A binder that lies across beta strands must cover exposed hydrophobic side chains while satisfying the polar groups between them. This site on a DUF6385 domain-containing protein from Bacillales posed that problem, mixing aromatic and aliphatic residues with hydroxyls, amides and carboxylates.

Target sequence, possibly a single domain: MLGATITTGTLSSVTAISQKSFLEQETLGITTADALTPLSPVTTSILGLYSFFVYNSGTNPVNTQVEVSADGTHYFVDTISIDPLAAGSVDVLVPARFLKYTRLSYSSTTPGSPSTIDVIVNAQGT

Starting minibinder, 66 residues: SSFEERFRIFKKAQEAVMEFMEEMRRGGRPSRKKGEEFVRKNYPEYADDPEFWRMFFKMLDKLLRQ

Modelled complex:
């Protein structure tokens, strides 16, 4: 069974649409904070292409990174966006490693200057 | 572009990567160059879109390392 994920902000949904697609989850309208903040993890024990699409709809830059965990408690950084995600821009982060759990974490690049982001995670079988 | 258009571009780039990799399973070694040729042949409407290419290669490059 493909999983569902709990979100912050605006309601998200999980959809499996194609023969090879088995996960799509949205977390819309996230307000960023200065502290590094994780989204709820997705279970990534099924091999596939997992991609985090991030849209910065706010007015300030945002740092993003992908973290992975074998146990759901201890997370290690897998992929960091080299440049902050500028206002109005999109990025895609793709994990290099597969452990049981994967999550996106974000922070405001400029202290005290929050932004708004939308995050969609999508997975397709290989 | 609106969020919806940007997301549609992402979904098309992901679709293109997965179709390319499936074609490569039939006999060949995937590469960035072959991926470019695949996109120009099968997704020509995106061949002049820098955002499509950026997303396409972010996904493809990870698959090529596996």
């Amino acid at each position: 069974m493909l999983g569902a994920t709990i979100t912050t902000g605006t309601l998200s949904s999980v959809t499996a649409i194609s023969q090879k697609s088995f996960l799509e989850q949205e977390t819309l309208g996230i307000t960023t904070a200065d502290a590094l903040t994780p989204l709820s993890p997705v279970t990534t024990s099924i091999l596939g292409l997992y991609s985090f699409f991030v849209y910065n709809s706010g007015t300030n830059p945002v740092n993003t990174q992908v973290e992975v965990s074998a146990d759901g408690t201890h997370y290690f950084v897998d992929t960091i966006s080299i440049d902050p995600l500028a206002a109005g821009s999109v990025d895609v982060l793709v994990p290099a490693r597969f452990l049981k759990y994967t999550r996106l974490s974000y922070s405001s690049t400029t202290p005290g200057s929050p932004s708004t982001i939308d995050v969609i995670v999508n997975a397709q079988g290989t | 572009s609106s969020f919806e258009e940007r997301f549609r571009i992402f979904k098309k780039a992901q679709e293109a990567v997965m179709e390319f990799m499936e074609e490569m399973r039939r006999g060949g070694r995937p590469s960035r160059k072959k991926g470019e040729e695949f996109v120009r042949k099968n997704y020509p409407e995106y061949a002049d879109d820098p955002e499509f290419w950026r997303m396409f290669f972010k996904m493809l490059d990870k698959l090529l390392r596996q």

All structures and binding effects here, however believable, were computed rather than measured.

On binder helix 1, Phe3, Phe7 and Phe10 gathered around target Phe53. On helix 3, Arg54 and Lys58 paired with target Asp91, while Met59 and Leu63 covered target Leu49. Each variant was made from, and compared with, the working design, meaning the best so far.

## Variant 1: helix 1 and the tail

Arg6Gln, Phe7Tyr, Phe10His and Gln66Asp together were predicted to bind worse. Tyr7 added hydrogen bonds to target Glu24 and Asn122, and His10 bonded to target Ser51. However, position 10 stopped packing against target Asn122, position 6 lost its bond to the target Gly88 backbone, and Asp66 made no lasting contact. The new bonds may not have repaid these losses.

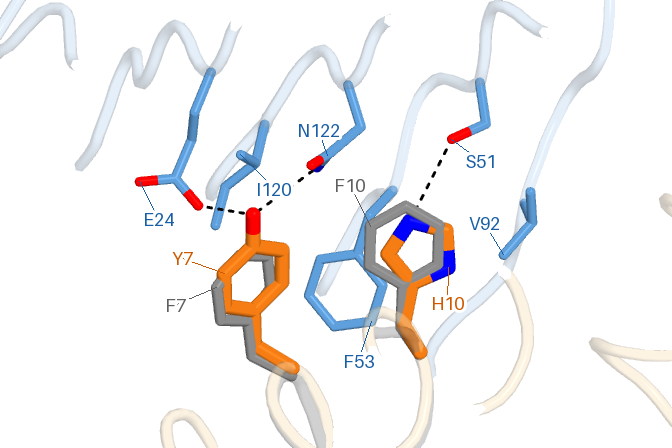
Phe7Tyr and Phe10His near target Glu24, Ser51 and Phe53, with old side chains gray, new ones orange and target residues blue. Dashes in these pictures mark polar contacts in a single prediction; the text follows the consensus of the predictions, so the two can differ.

## Variant 2: two tyrosines

Arg6Tyr with Phe10Tyr was expected to help greatly. Position 6 traded its bond to target Gly88 for packing against target Phe53 and Tyr55. Tyr10 kept most of the phenylalanine's contacts and hydrogen-bonded to target Ser51. Tyrosine plausibly suited this mixed surface by offering both a ring and a hydroxyl, although neither replacement was tested alone. Both entered the working design.

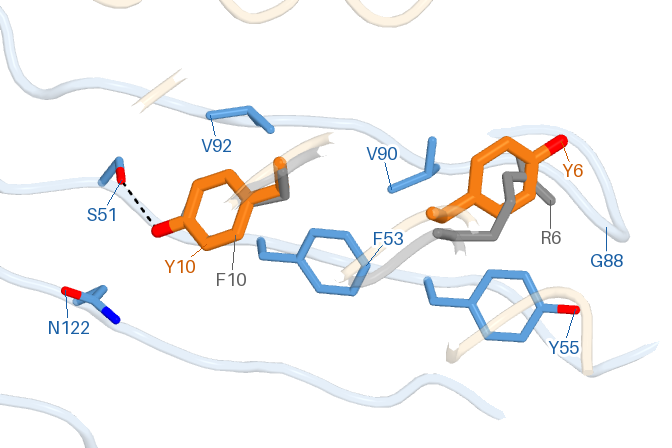
Arg6Tyr and Phe10Tyr beside target Ser51, Phe53 and Tyr55.

## Variant 3: positions 58 and 63

Lys58Tyr plus Leu63Ile was far inferior by the score. No reliable binding arrangement emerged, so only the old contacts offered clues. Lys58 had formed a salt bridge with target Asp91, which neutral tyrosine could not reproduce, and Leu63 had rested on target Leu49.

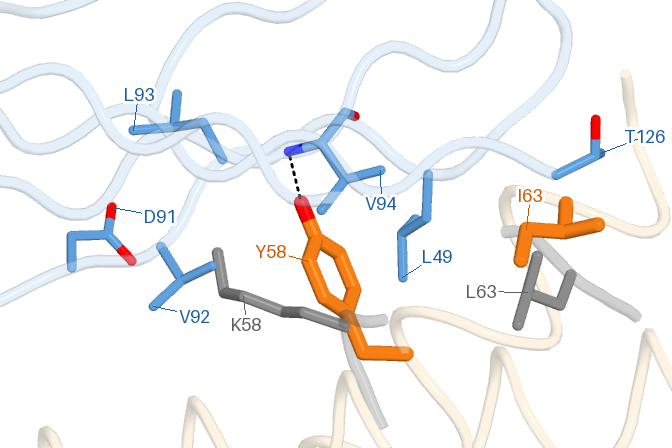
Lys58Tyr and Leu63Ile with target Leu49, Asp91 and Val92.

## Variant 4: positions 6 and 59

With Tyr6Lys and Met59Tyr, predicted binding was much worse, and the binder could not be placed confidently. Lysine removed the ring that had met target Phe53 and Tyr55. Tyrosine may also have been too bulky where flexible Met59 had touched target Leu49.

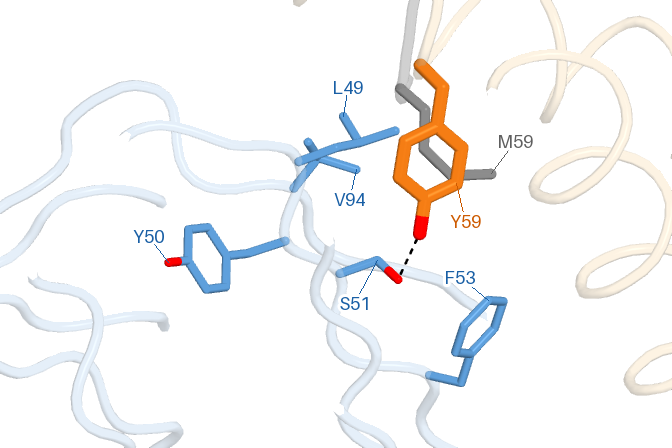
Met59Tyr near target Leu49, Ser51 and Val94.

## Variant 5: a serine and three basic residues

Ser2Ala, Lys11Arg, Arg54Met and Lys58Leu were expected to hurt severely. The modelled complex was uncertain, but both binder partners of target Asp91 had become hydrophobic. Covering a carboxylate without a countercharge is generally costly, which offered one explanation.

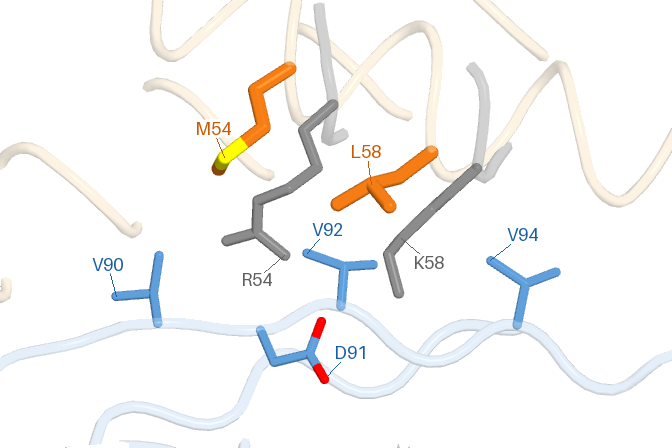
Arg54Met and Lys58Leu beside target Val90, Asp91 and Val92.

## Variant 6: positions 3 and 17

The variant carrying Phe3Asn and Val17Ile was predicted to bind far worse and had no dependable placement. Phe3 had covered target Phe53, Tyr55, Asp118 and Ile120, whereas Val17 only grazed target Leu49. A small polar amide was probably a poor substitute for that ring.

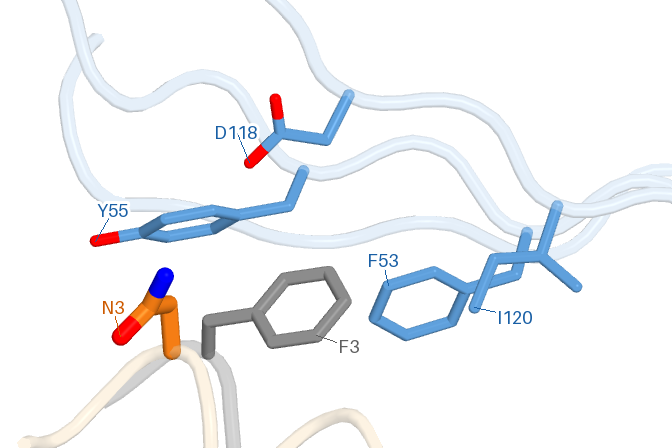
Phe3Asn among target Phe53, Tyr55, Asp118 and Ile120.

## Variant 7: positions 6 and 51

Tyr6Leu and Glu51Phe proved much inferior by the score. Both new side chains touched target Val90, but Leu6 missed target Phe53 and Tyr55, and binder Phe3 lost target Asp118 and Ile120. Hydrophobic character alone apparently could not replace the tyrosine's reach.

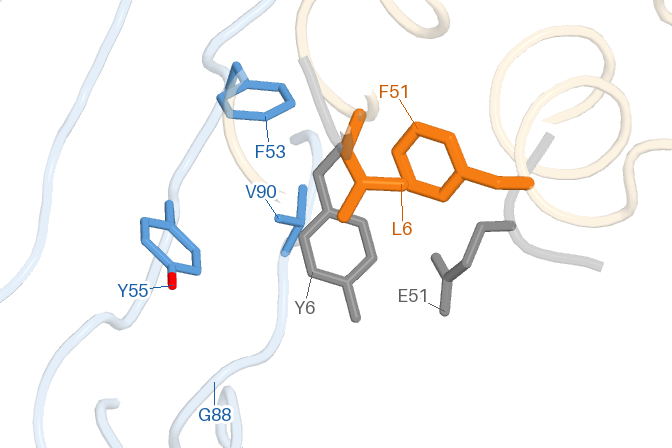
Tyr6Leu and Glu51Phe with target Phe53, Tyr55 and Val90.

## Variant 8: both contact helices

Together, Tyr10Lys, Gln14Gly, Met55Pro and Met59Arg were expected to hurt greatly. Their contacts could not be established. Glycine and proline tend to destabilize helices, and positive charges now occupied positions that had packed against target Phe53, Val92 and Leu49. Either problem could have contributed.

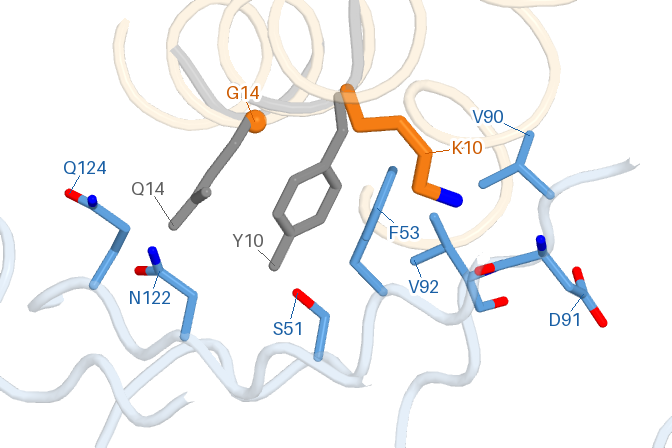
Tyr10Lys and Gln14Gly, overlaid on the earlier design's pose, near target Phe53, Asn122 and Gln124.

## Variant 9: neighbours on helix 1

Tyr6Asp with Phe7Tyr was predicted to bind worse. Tyr7 again bonded to target Glu24 and Asn122, but both Asp6 and binder Ser2 lacked the earlier packing against target Tyr55. Losing that coverage may have outweighed the polar gains.

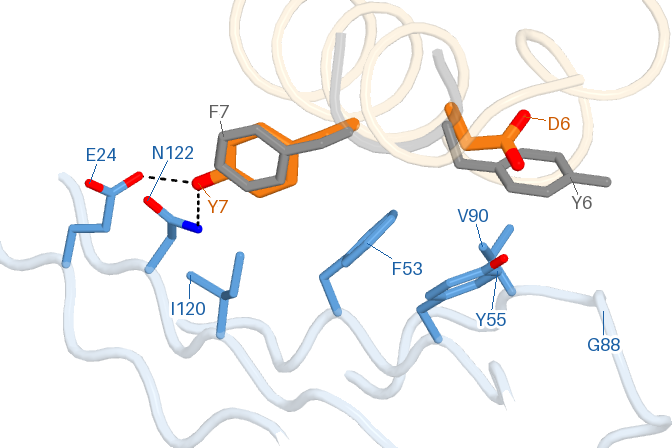
Tyr6Asp and Phe7Tyr beside target Glu24, Phe53, Tyr55 and Asn122.

## Variant 10: positions 10, 11, 14 and 63

The combination of Tyr10Ile, Lys11Ser, Gln14Asp and Leu63Met was far inferior by the score and gave no trustworthy complex. Isoleucine had neither the hydroxyl that had bonded to target Ser51 nor the ring that had met target Phe53, one possible cause among four changes.

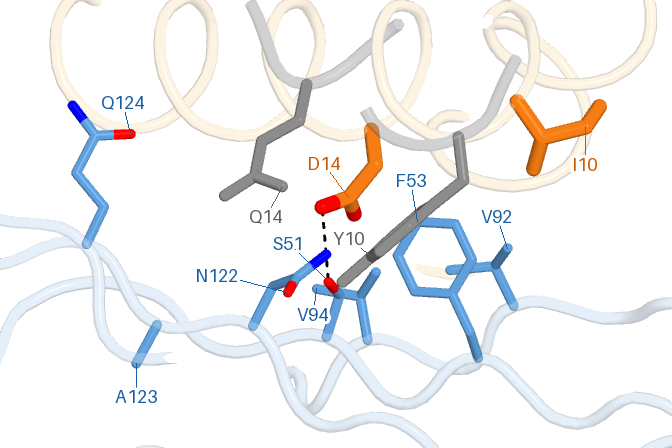
Tyr10Ile and Gln14Asp near target Ser51, Phe53 and Gln124.

## Variant 11: rings at 11 and 14

Lys11Tyr and Gln14Phe were expected to hurt substantially. Tyr11 found no stable partner, while Phe14 extended the glutamine's packing from target Gln124 to target Leu49, Asn122 and Ala123. These broader contacts did not explain the decline.

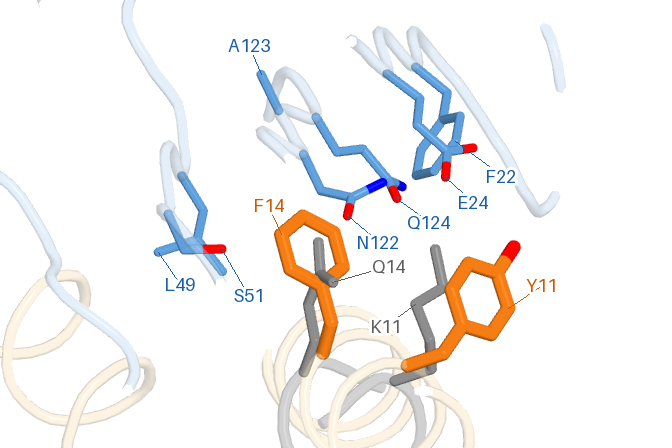
Lys11Tyr and Gln14Phe with target Glu24, Leu49, Asn122 and Gln124.

## Variant 12: positions 7 and 59

After Phe7Leu and Met59Tyr, the design was predicted to bind much worse, with its orientation unresolved. Position 7 lost the ring that had lain against target Phe53 and Ile120. Met59Tyr had now accompanied two large declines, suggesting crowding near target Leu49, but it was never isolated.

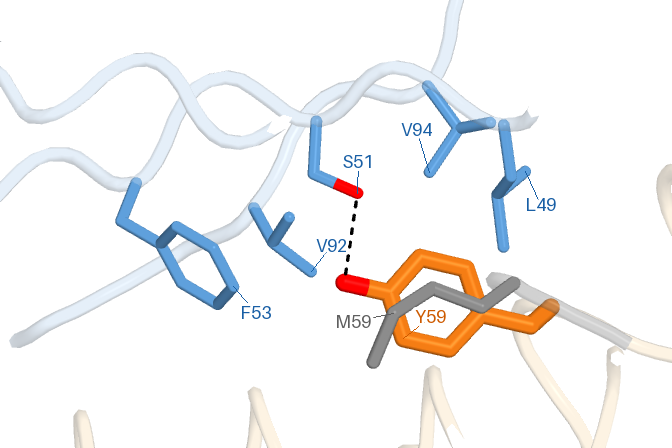
Met59Tyr beside target Leu49, Phe53 and Val92.

## Variant 13: positions 51 and 62

Glu51Ile with Lys62Trp was superior by the score. Position 51 still only brushed target Val90. Trp62 retained the lysine's packing against target Leu49 and Val94 and its backbone bond to target Pro95, lost the bond to target Ala96, and reached target Gly48 and Phe98. An indole plausibly suited this hydrophobic patch because it combines a broad face with a hydrogen-bond donor. Both replacements were carried forward.

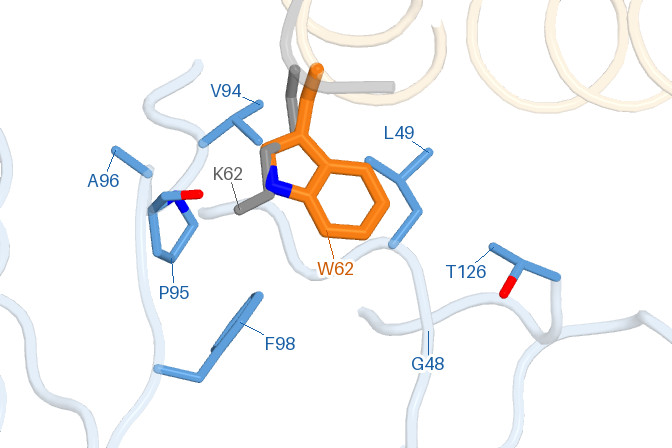
Lys62Trp among target Gly48, Leu49, Val94, Pro95 and Phe98.

## Variant 14: positions 3 and 18

Phe3Trp plus Met18Val was predicted to bind far worse. Trp3 gained a hydrogen bond to target Asp118 but left target Phe53. The shorter Val18 gave up methionine's packing against target Gln124 and Thr126. Either loss might have been responsible.

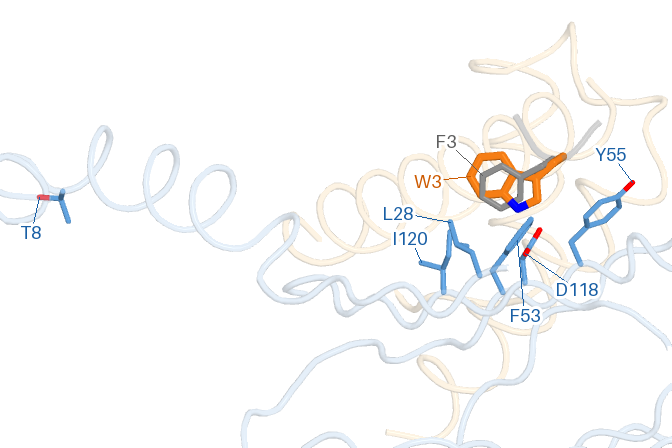
Phe3Trp near target Phe53, Tyr55 and Asp118.

## Variant 15: positions 11, 18, 55 and 65

Lys11Tyr, Met18Phe, Met55Lys and Arg65Tyr were expected to hurt severely, and no convincing arrangement was found. Binder Met55 had nestled against target Phe53, Val90 and Val92, a nonpolar setting likely to penalize lysine's charge.

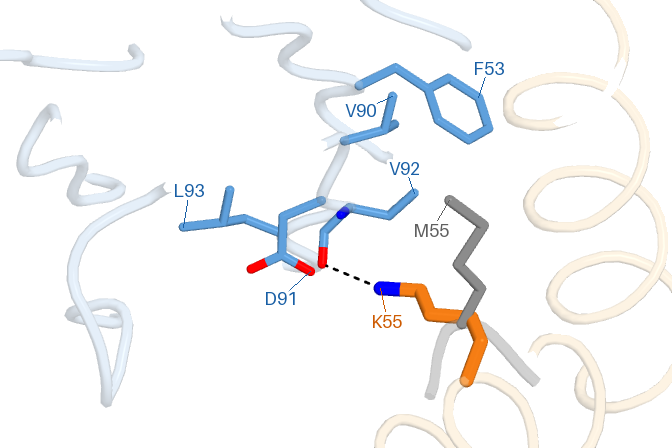
Met55Lys beside target Phe53, Val90 and Val92.

## Variant 16: positions 3, 7, 14 and 65

With Phe3Met, Phe7Tyr, Gln14Met and Arg65Ala, the design was predicted to bind better. Met3 kept the phenylalanine's contacts except target Ile120, so a ring was evidently dispensable there. Met14 packed against target Asn122 and Gln124 without the glutamine's hydrogen bonds, and Ala65 had no steady partner. Tyr7 bonded to target Glu24 and Asn122, which also gained a salt bridge from binder Lys11 and a hydrogen bond from binder Tyr10, respectively.

Phe7Tyr had earlier appeared in two inferior variants, both lacking Tyr6, so its value may have depended on its neighbours. All four replacements were kept.

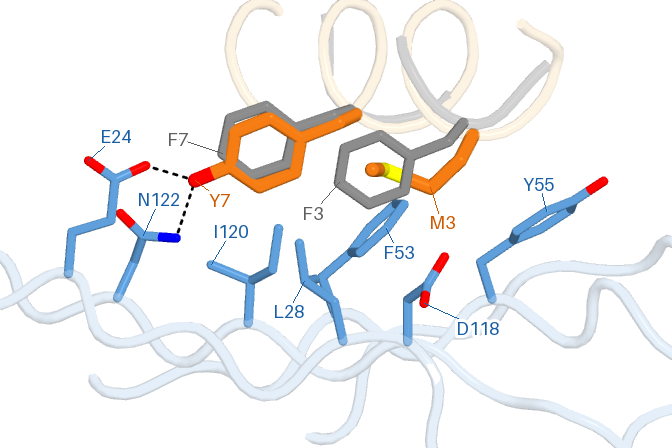
Phe3Met and Phe7Tyr with target Glu24, Phe53, Tyr55 and Asn122.

## What the predictions favored

Variant 16 was the best overall, and was predicted to bind far better than the starting design.

Final sequence: SSMEEYYRIYKKAMEAVMEFMEEMRRGGRPSRKKGEEFVRKNYPEYADDPIFWRMFFKMLDWLLAQ

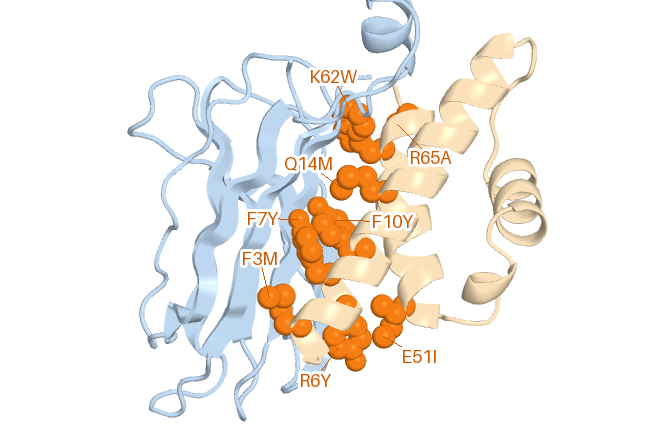
The final complex, with the target pale blue, the binder pale orange and side chains changed from the start as orange spheres.

On helix 1, the predictions favored hydrophobic coverage of target Phe53 and its surroundings: methionine or phenylalanine at binder position 3, and tyrosines at 6, 7 and 10. The latter two also supplied hydrogen bonds to target Glu24, Ser51 and Asn122. Flexible methionines at 14 and 18 covered target Gln124.

On helix 3, they favored positive charges at 54 and 58 opposite target Asp91, methionines at 55 and 59 against the nonpolar strand residues, and tryptophan at 62 reaching target Phe98.

Because replacements always came in groups, the warnings remained inferences. The predictions argued against removing the rings at 6, 7 or 10, leaving target Asp91 unpaired, placing a small polar residue at 3, adding rings at 11, 14 or 59, and introducing charge or proline at the helix 3 methionines. Extra hydrogen bonds alone did not reliably make up for lost packing.